Mutating an antibody Fv against a NifU C-terminal domain

A phenylalanine on one of the target's helices lay in the middle of the binding site, touched by both chains of the starting antibody Fv. The target was a NIF system FeS cluster assembly NifU C-terminal domain-containing protein. All structures and changes in binding described here were computed, and none was checked by experiment.

Target sequence: MTVSETIIEDALETMRPFLKKDGGDVELVSYENKVVTLKLLGACSTCSISHFTMKAGLEETIKNMLPEVLEVLAVE

Starting design: VH: EVQLVQSGAEVKKPGSSVKVSCKASGGTSTDVMFSWVRQAPGQGLEWMGAIVPPFQVANYAQKFQGRVTITADESTSTAYMELSSLRSEDTAVYYCARHAPFDDKVHYWGQGTLVTVSS VL: NFMLTQPHSVSESPGKTVTISCTRSSGSITSIPVQWYQQRPGSAPTTVIYENSNRASGVPDRFSGSIDSSSNSASLTISGLKTEDEADYYCQSVDLNRSLFIFGGGTKLTVL

Modelled complex:
């Protein structure tokens, strides 16, 4: 695990209590070419509003802790 | 039951700004997302952007990037939308909408605010 | 980002059934839930269906929503049409990676 990936995992860990409060969780899939790819998990993986909120918070936290990140993407 | 009450109609000149408010009442948390959607006369709904109050993160449609600012005041349960550099094509009814987390929650819409931009 | 395409208008007689389509241009219709809004003339929109098929509070059970992965579309079906159903109907979804709400162009339902 690279230094950048460790920083990203720390960002995810700060958000997990919030995500789990709404029945969600997150997994780091990859970090390549300054693009973070996440998998959003939870009781309703297809819920647009809940995932929108979770992604917004995750993206903000990641970019604050690792400002060089260009994009944060979510996959199924 | 949640109600969204918006500020009153405004008449603006081109080049000016407008700030529309949307107050949520009914005692529910402001930790959900608010969207702003506009509708020009005879046209469909056009999403402008949204704010996620717990993170104070706003996202905007590309068309409005640089001209729109969406904010929320948690203490007053009020969301705001400010649109700058107004043009005549910005004449529209502006709606706020509350998006709730999954399960038993339902979207609520404000009554709309007419903004008329004319010289 | 993707588009949601709706017919511009549909019409049907009272008591009959109408279906309004909402076709997603790229990516799967099944990946993010679809909402449906009703807007009567001169009024703010109201939610009728959320998360593909759930009726909002107070919406009659003659309103139903569905999705079809083979046509990559969502549908709003209104049975037992009433004159009060005459309205504009909009579908909506989310482009999660671009953090955008996507609205269909709207469908004017006329009840003849």
């Amino acid at each position: 695990m690279t230094v950048s990936e460790t920083i990203i995992e720390d960002a995810l860990e700060t958000m997990r209590p919030f995500l789990k409060k709404d029945g969600g969780d997150v997994e780091l899939v990859s970090y390549e070419n300054k693009v973070v790819t996440l998998k959003l998990l939870g009781a309703c993986s297809t819920c647009s509003i809940s995932h929108f909120t979770m992604k917004a918070g995750l993206e903000e936290t990641i970019k604050n802790m690792l400002p060089e990140v260009l994009e944060v993407l979510a996959v199924e | 039951e949640v109600q969204l009450v918006q500020s009153g109609a405004e008449v603006k000149k081109p080049g000016s700004s407008v700030k529309v408010s949307c107050k949520a009442s009914g005692g529910t948390s402001t930790d959900v997302m608010f969207s702003w959607v506009r509708q020009a006369p005879g046209q469909g709904l056009e999403w402008m952007g949204a704010i996620v109050p717990p993170f104070q993160v706003a996202n905007y449609a590309q068309k409005f990037q640089g001209r729109v600012t969406i904010t929320a005041d948690e203490s007053t349960s009020t969301a705001y939308m400010e649109l700058s550099s107004l043009r005549s094509e910005d004449t529209a009814v502006y709606y706020c909408a509350r998006h709730a987390p999954f399960d038993d929650k339902v979207h609520y819409w404000g009554q709309g605010t007419l903004v008329t931009v004319s010289s | 980002n993707f588009m949601l395409t709706q017919p511009h208008s549909v019409s049907e007689s009272p008591g009959k059934t109408v279906t309004i389509s909402c076709t997603r241009s790229s990516g799967s219709i099944t990946s993010i839930p679809v909402q449906w809004y009703q807007q009567r003339p001169g009024s703010a929109p109201t939610t009728v269906i959320y998360e593909n098929s759930n009726r909002a509070s107070g919406v009659p059970d003659r309103f139903s929503g569905s999705i079809d992965s083979s046509s990559n579309s969502a549908s709003l079906t209104i049975s037992g049409l009433k004159t009060e159903d005459e309205a504009d109907y909009y579908c909506q979804s989310v482009d999660l990676n671009r953090s955008l709400f996507i609205f269909g162009g709207g469908t004017k339902l006329t009840v003849l």

Residues are numbered sequentially along each chain, not by an antibody scheme. The phenylalanine, target F52, met heavy-chain M33 and light-chain V94, S99 and F101. To one side, heavy-chain F55 rested against target M15, F18, T53 and G57. Elsewhere, CDR-L1 covered target T46, C47 and S48, and CDR-L3 reached the target strand at L73 and A74. Each design was made from, and compared with, the best one so far, called the incumbent.

1. Carrying light-chain L96I and S99L, the binder was predicted to bind better than the starting design. In CDR-L3, isoleucine 96 touched target H51 and K55 just as leucine had. Serine 99 had reached only target F52, whereas leucine also lay against K55 and A56. The wider nonpolar contact plausibly helped, although neither mutation was tested alone. Both were carried forward in the new incumbent.

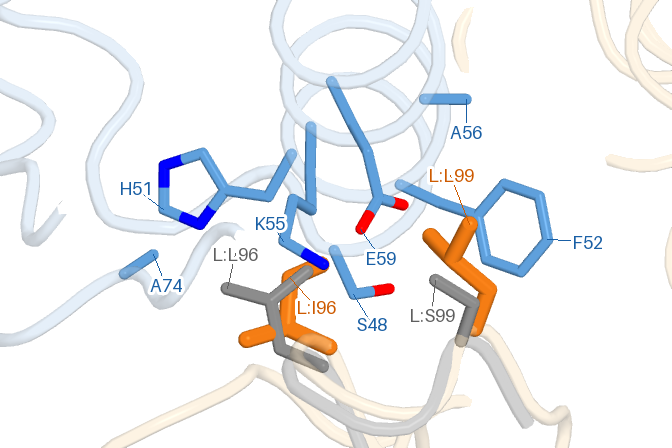
Light-chain L96I and S99L beside target H51, F52, K55 and A56, with old side chains in gray, new ones in orange and target residues in blue. Here and below, any dashes link polar atoms that lie close in one sampled model; the description keeps to bonds found in a majority of the models.

2. With heavy-chain M33S and light-chain N97S on the binder, predicted affinity fell sharply relative to the incumbent. The CDR-H1 methionine had rested on target F52. The CDR-L3 asparagine had touched target L73 and hydrogen-bonded to the backbone of A74, while its own backbone bonded to K55. No reliable bound structure emerged, so the new contacts were unknown. Shortening either side chain could have removed important support.

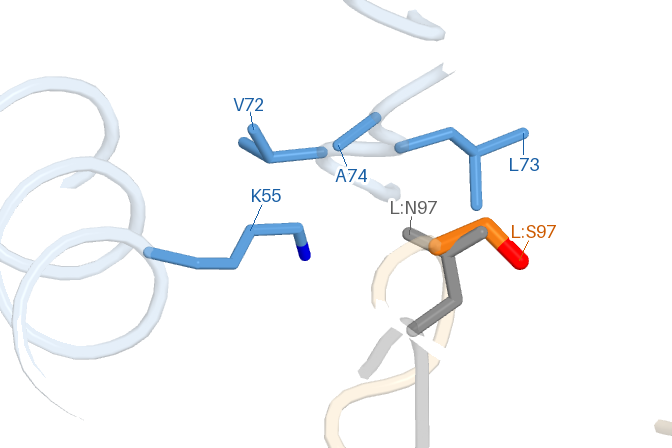
Light-chain N97S with target K55, V72, L73 and A74.

3. The modelled interaction of the design with heavy-chain F102Q and light-chain L99F was much weaker than the incumbent's. In CDR-H3, F102 had lain against target K21 and D22, but glutamine found no lasting partner. The new light-chain phenylalanine kept target F52, K55 and A56 and added E59, and light-chain S31 gained a hydrogen bond to target E76. These additions evidently did not offset the lost heavy-chain ring, the extra light-chain bulk, or both.

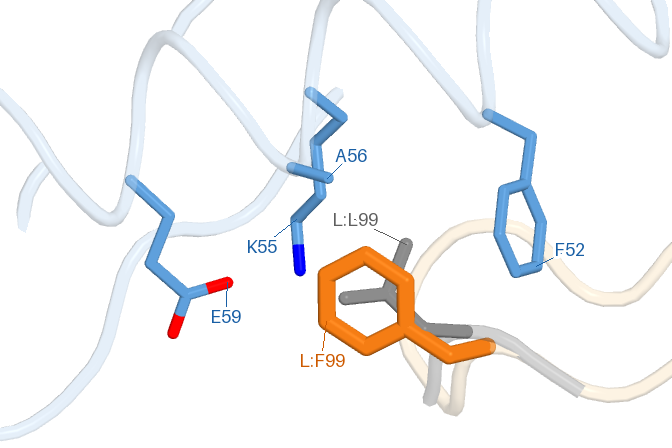
Light-chain L99F with target F52, K55, A56 and E59.

4. Light-chain L99R: predicted binding deteriorated severely versus the incumbent. Arginine still touched target F52 and A56 and formed a salt bridge with E59, but it brought a positive charge close to target K55, where leucine had simply packed. Contacts also shifted around the target loop from S45 to C47. This single mutation suggested that the spot suited a neutral, nonpolar side chain, even with an acidic partner in reach.

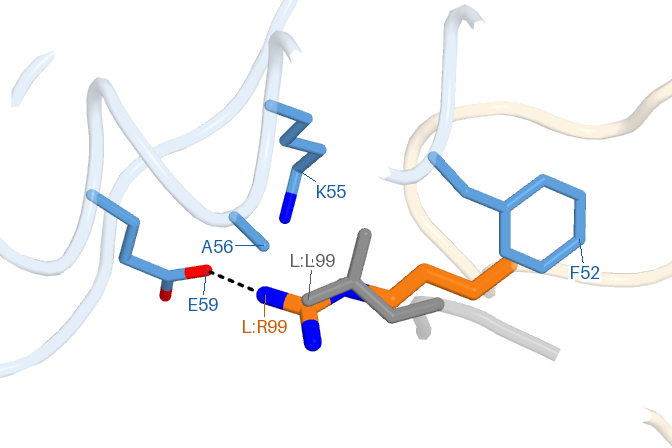
Light-chain L99R with target F52, K55, A56 and E59.

5. Modelling heavy-chain D31W with light-chain V94F suggested far poorer binding than the incumbent's. The CDR-H1 aspartate had made no consistent contact, while tryptophan reached target F18 and M54. In CDR-L3, phenylalanine kept valine's contacts with target S48 and F52 and added I49. However, heavy-chain V52 lost target F52, and light-chain P33 lost target T46 and C47. One or both large rings may have pushed neighbouring residues out of place.

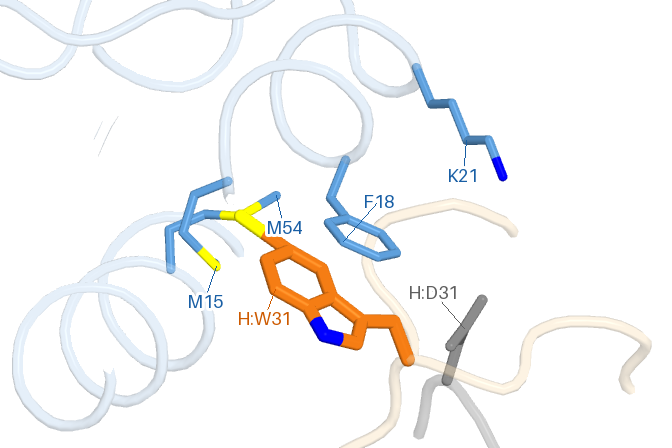
Heavy-chain D31W with target M15, F18, K21 and M54.

6. For heavy-chain H99F with light-chain L99R, predicted binding was lower than the incumbent's. The CDR-H3 phenylalanine sat on target I49, as histidine had. This time the arginine kept all of leucine's partners, formed salt bridges with target E59 and E60, and hydrogen-bonded to the backbone of A56. That arrangement might explain why the loss was milder than with arginine alone, but neither arginine design matched the leucine incumbent.

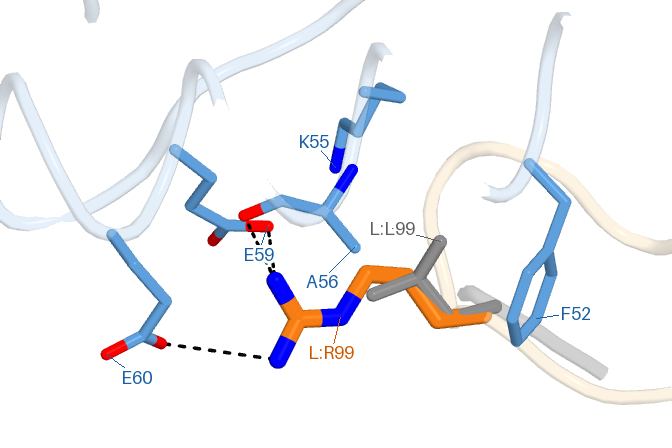
Light-chain L99R with target F52, K55, A56, E59 and E60.

7. Carrying light-chain L100W, the binder was expected to bind worse than the incumbent. Leucine and tryptophan alike only grazed target F52 from this CDR-L3 position. Elsewhere, heavy-chain V52 gained contact with target T53, and the backbone of light-chain I96 bonded to target K55. These contacts did not explain the decline.

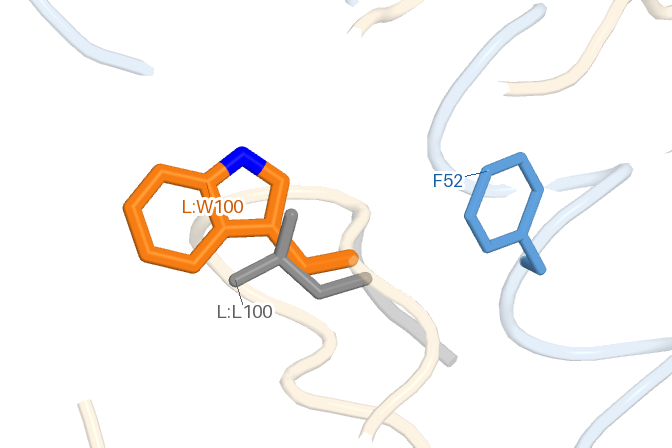
Light-chain L100W with target F52.

8. With heavy-chain P101L on the binder, computed affinity roughly matched that of the incumbent, which was retained. This CDR-H3 proline had touched target I49 and S50, with a hydrogen bond from its backbone to S50. Leucine gave those up and settled against target T53, apparently an even trade.

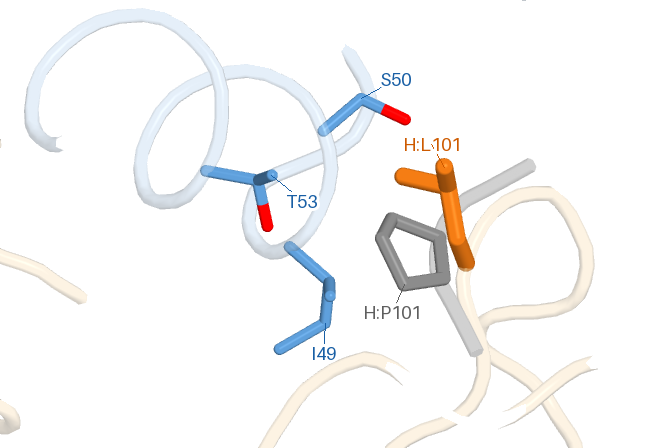
Heavy-chain P101L with target I49, S50 and T53.

9. The predicted interaction of the design with heavy-chain F55S and light-chain N97G lost a great deal of strength against the incumbent. The CDR-H2 phenylalanine had covered target M15, F18 and G57, a nonpolar patch that a small, polar serine would cover poorly. Glycine removed the light-chain side chain that had reached target L73 and A74. The complex could not be modelled with confidence, and either mutation might have been responsible.

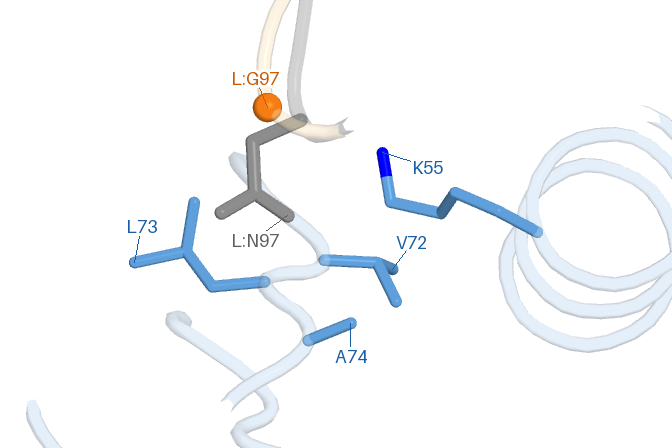
Light-chain N97G, overlaid on the incumbent's structure, with target K55, V72, L73 and A74.

10. Light-chain E51Q and N97T: computed binding deteriorated greatly versus the incumbent. The CDR-L2 glutamate had pressed against target C47, whereas glutamine only brushed T46 and C47. Threonine preserved the contact with target L73 and the bond to the A74 backbone, but its own backbone no longer bonded to target K55. Both mutations were chemically modest, yet each loosened a contact, and their costs could not be separated.

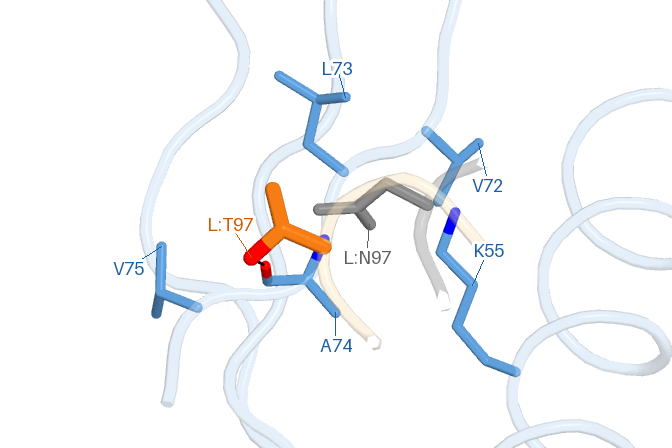
Light-chain N97T with target K55, L73 and A74.

11. Modelling light-chain N97H suggested much poorer binding than the incumbent's. Asparagine had linked target K55 on the helix with L73 and A74 on the strand, and histidine yielded no dependable bound arrangement. Here a mutation at this position was enough by itself for a large loss. Together with the serine, glycine and threonine designs, it implied a need for asparagine's particular size and hydrogen-bonding geometry.

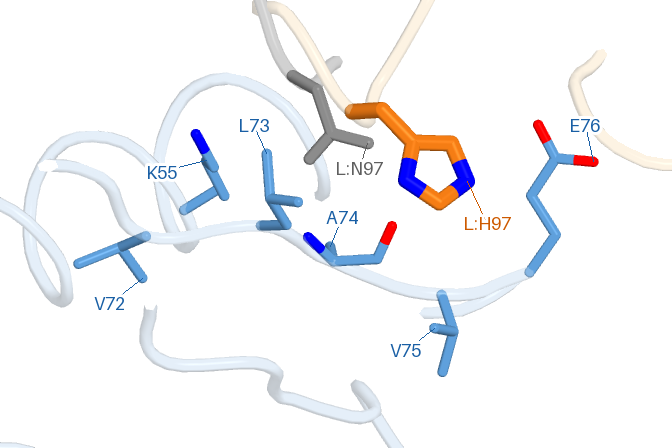
Light-chain N97H with target K55 and the stretch from V72 to E76.

12. For light-chain S31N and P33N, predicted binding was about steady, and the incumbent stayed. In CDR-L1, position 31 only skimmed target E76 with either side chain. Proline 33 had lain across target T46, C47 and S48, while asparagine instead hydrogen-bonded to the T46 backbone. Heavy-chain D104 gained contacts with target C47 and S48 as light-chain I32 and Q35 lost theirs with S48, so gains and losses seemed to cancel.

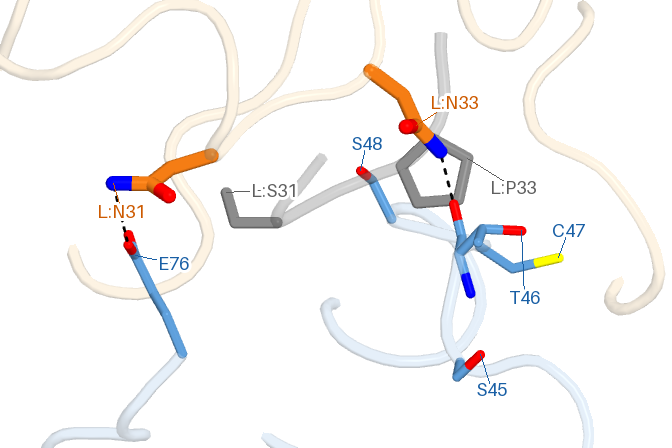
Light-chain S31N and P33N with target T46, C47, S48 and E76.

13. Carrying light-chain V94G, the binder was predicted to bind worse than the incumbent. Valine had fitted against target S48 and F52, and glycine scarcely reached F52. Heavy-chain V52 and F55 also lost target F52 and F18, respectively, although light-chain E51 gained bonds to the target backbone. Considered alongside the earlier phenylalanine design, this suggested a space suited to a compact nonpolar side chain.

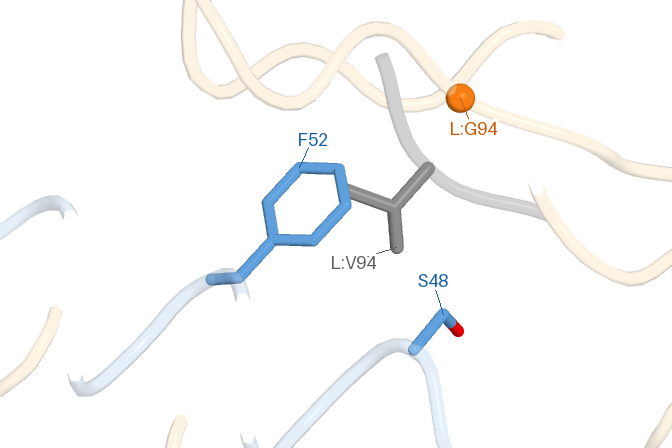
Light-chain V94G with target S48 and F52.

14. With light-chain I32L and P33G on the binder, predicted affinity increased relative to the incumbent. Isoleucine had touched only target S48, while leucine reached T46 and H51 as well. Glycine exchanged proline's packing for a backbone-to-backbone hydrogen bond with target T46, and light-chain E51 gained bonds to the backbone and side chain of target S48. Unlike proline, glycine is flexible and has a backbone NH, which may have let CDR-L1 fit more closely. The credit belonged to the pair, and both mutations were carried forward.

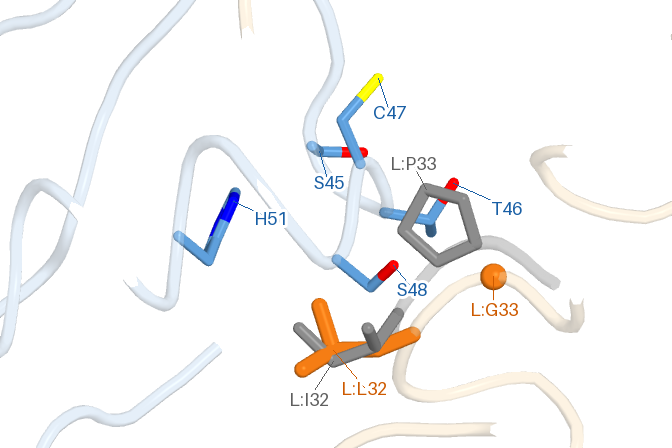
Light-chain I32L and P33G with target T46, C47, S48 and H51.

15. The modelled interaction of the heavy-chain P101I design gained strength over the incumbent. Proline at this stage touched only target I49, whereas isoleucine spanned target F18 and T53, though heavy-chain H107 lost its contact with target I49. Leucine had brought no gain here in an earlier background, so branching close to the backbone may have suited this surface better. The mutation was carried forward.

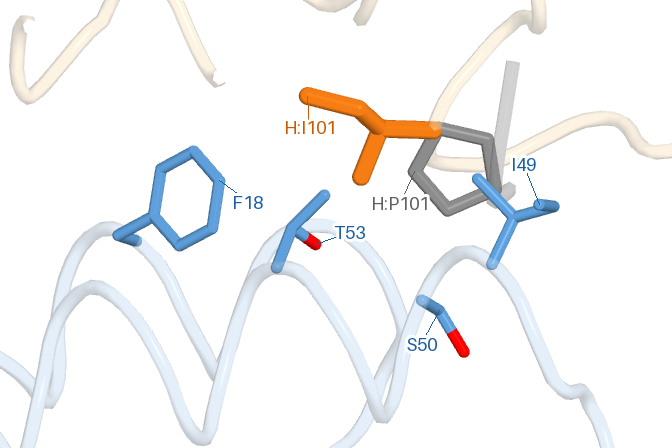
Heavy-chain P101I with target F18, I49, S50 and T53.

16. Light-chain T30G: predicted binding held about steady versus the incumbent. Both threonine and glycine made only glancing contact with target T46, so this CDR-L1 side chain probably contributed little. The mutation was not kept.

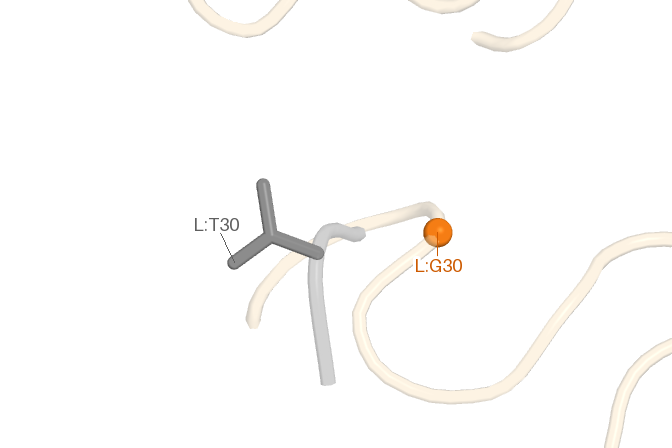
Light-chain T30G, with no target residue near enough to be drawn.

17. Modelling heavy-chain H99F and I101V suggested essentially unchanged binding, and the incumbent remained. Phenylalanine again took over histidine's contact with target I49. Valine kept target T53 but touched S50 in place of F18, and heavy-chain M33 lost target T53. Valine also branches next to the backbone, so that shape may have mattered more than reaching F18, although the two mutations could have offset each other.

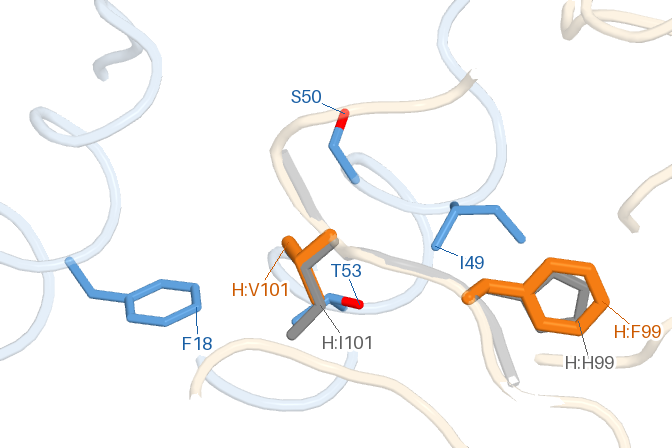
Heavy-chain H99F and I101V with target F18, I49, S50 and T53.

The best design overall was design 15, which combined light-chain I32L, P33G, L96I and S99L with heavy-chain P101I. It was predicted to bind far better than the start, and its interface was modelled with confidence.

Final design: VH: EVQLVQSGAEVKKPGSSVKVSCKASGGTSTDVMFSWVRQAPGQGLEWMGAIVPPFQVANYAQKFQGRVTITADESTSTAYMELSSLRSEDTAVYYCARHAIFDDKVHYWGQGTLVTVSS VL: NFMLTQPHSVSESPGKTVTISCTRSSGSITSLGVQWYQQRPGSAPTTVIYENSNRASGVPDRFSGSIDSSSNSASLTISGLKTEDEADYYCQSVDINRLLFIFGGGTKLTVL

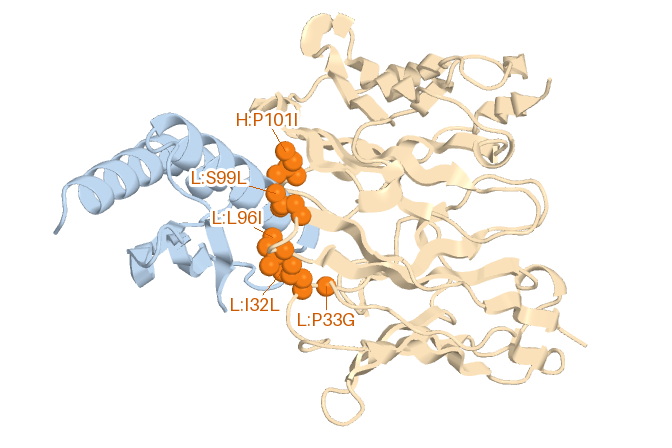
The whole final complex, with the target in pale blue, the binder in pale orange and the side chains that differ from the start as orange spheres.

The predictions favored close nonpolar cover for the target helix around F52. Heavy-chain M33 and V52 and light-chain L99 and F101 surrounded that ring, with compact light-chain V94 nearby on target S48. Around target F18 and T53, the favored designs had aromatic heavy-chain F55 and F102, with isoleucine, or perhaps valine, at heavy-chain position 101. Histidine or phenylalanine at heavy-chain position 99 could cover target I49. Several of these preferences rested only on contacts or paired mutations.

At the polar edges, the predictions favored light-chain N97 against the target strand, and light-chain L32 with G33 along target T46 and S48, supported by hydrogen bonds from light-chain E51. They argued against replacing light-chain N97, and against arginine at light-chain 99, glycine at light-chain 94 and tryptophan at light-chain 100. Large rings at heavy-chain 31 and light-chain 94 or 99 were also suspect, though tested only in pairs. Moderately sized side chains that preserved the surrounding fit generally did better than bulky ones that merely touched more of the target.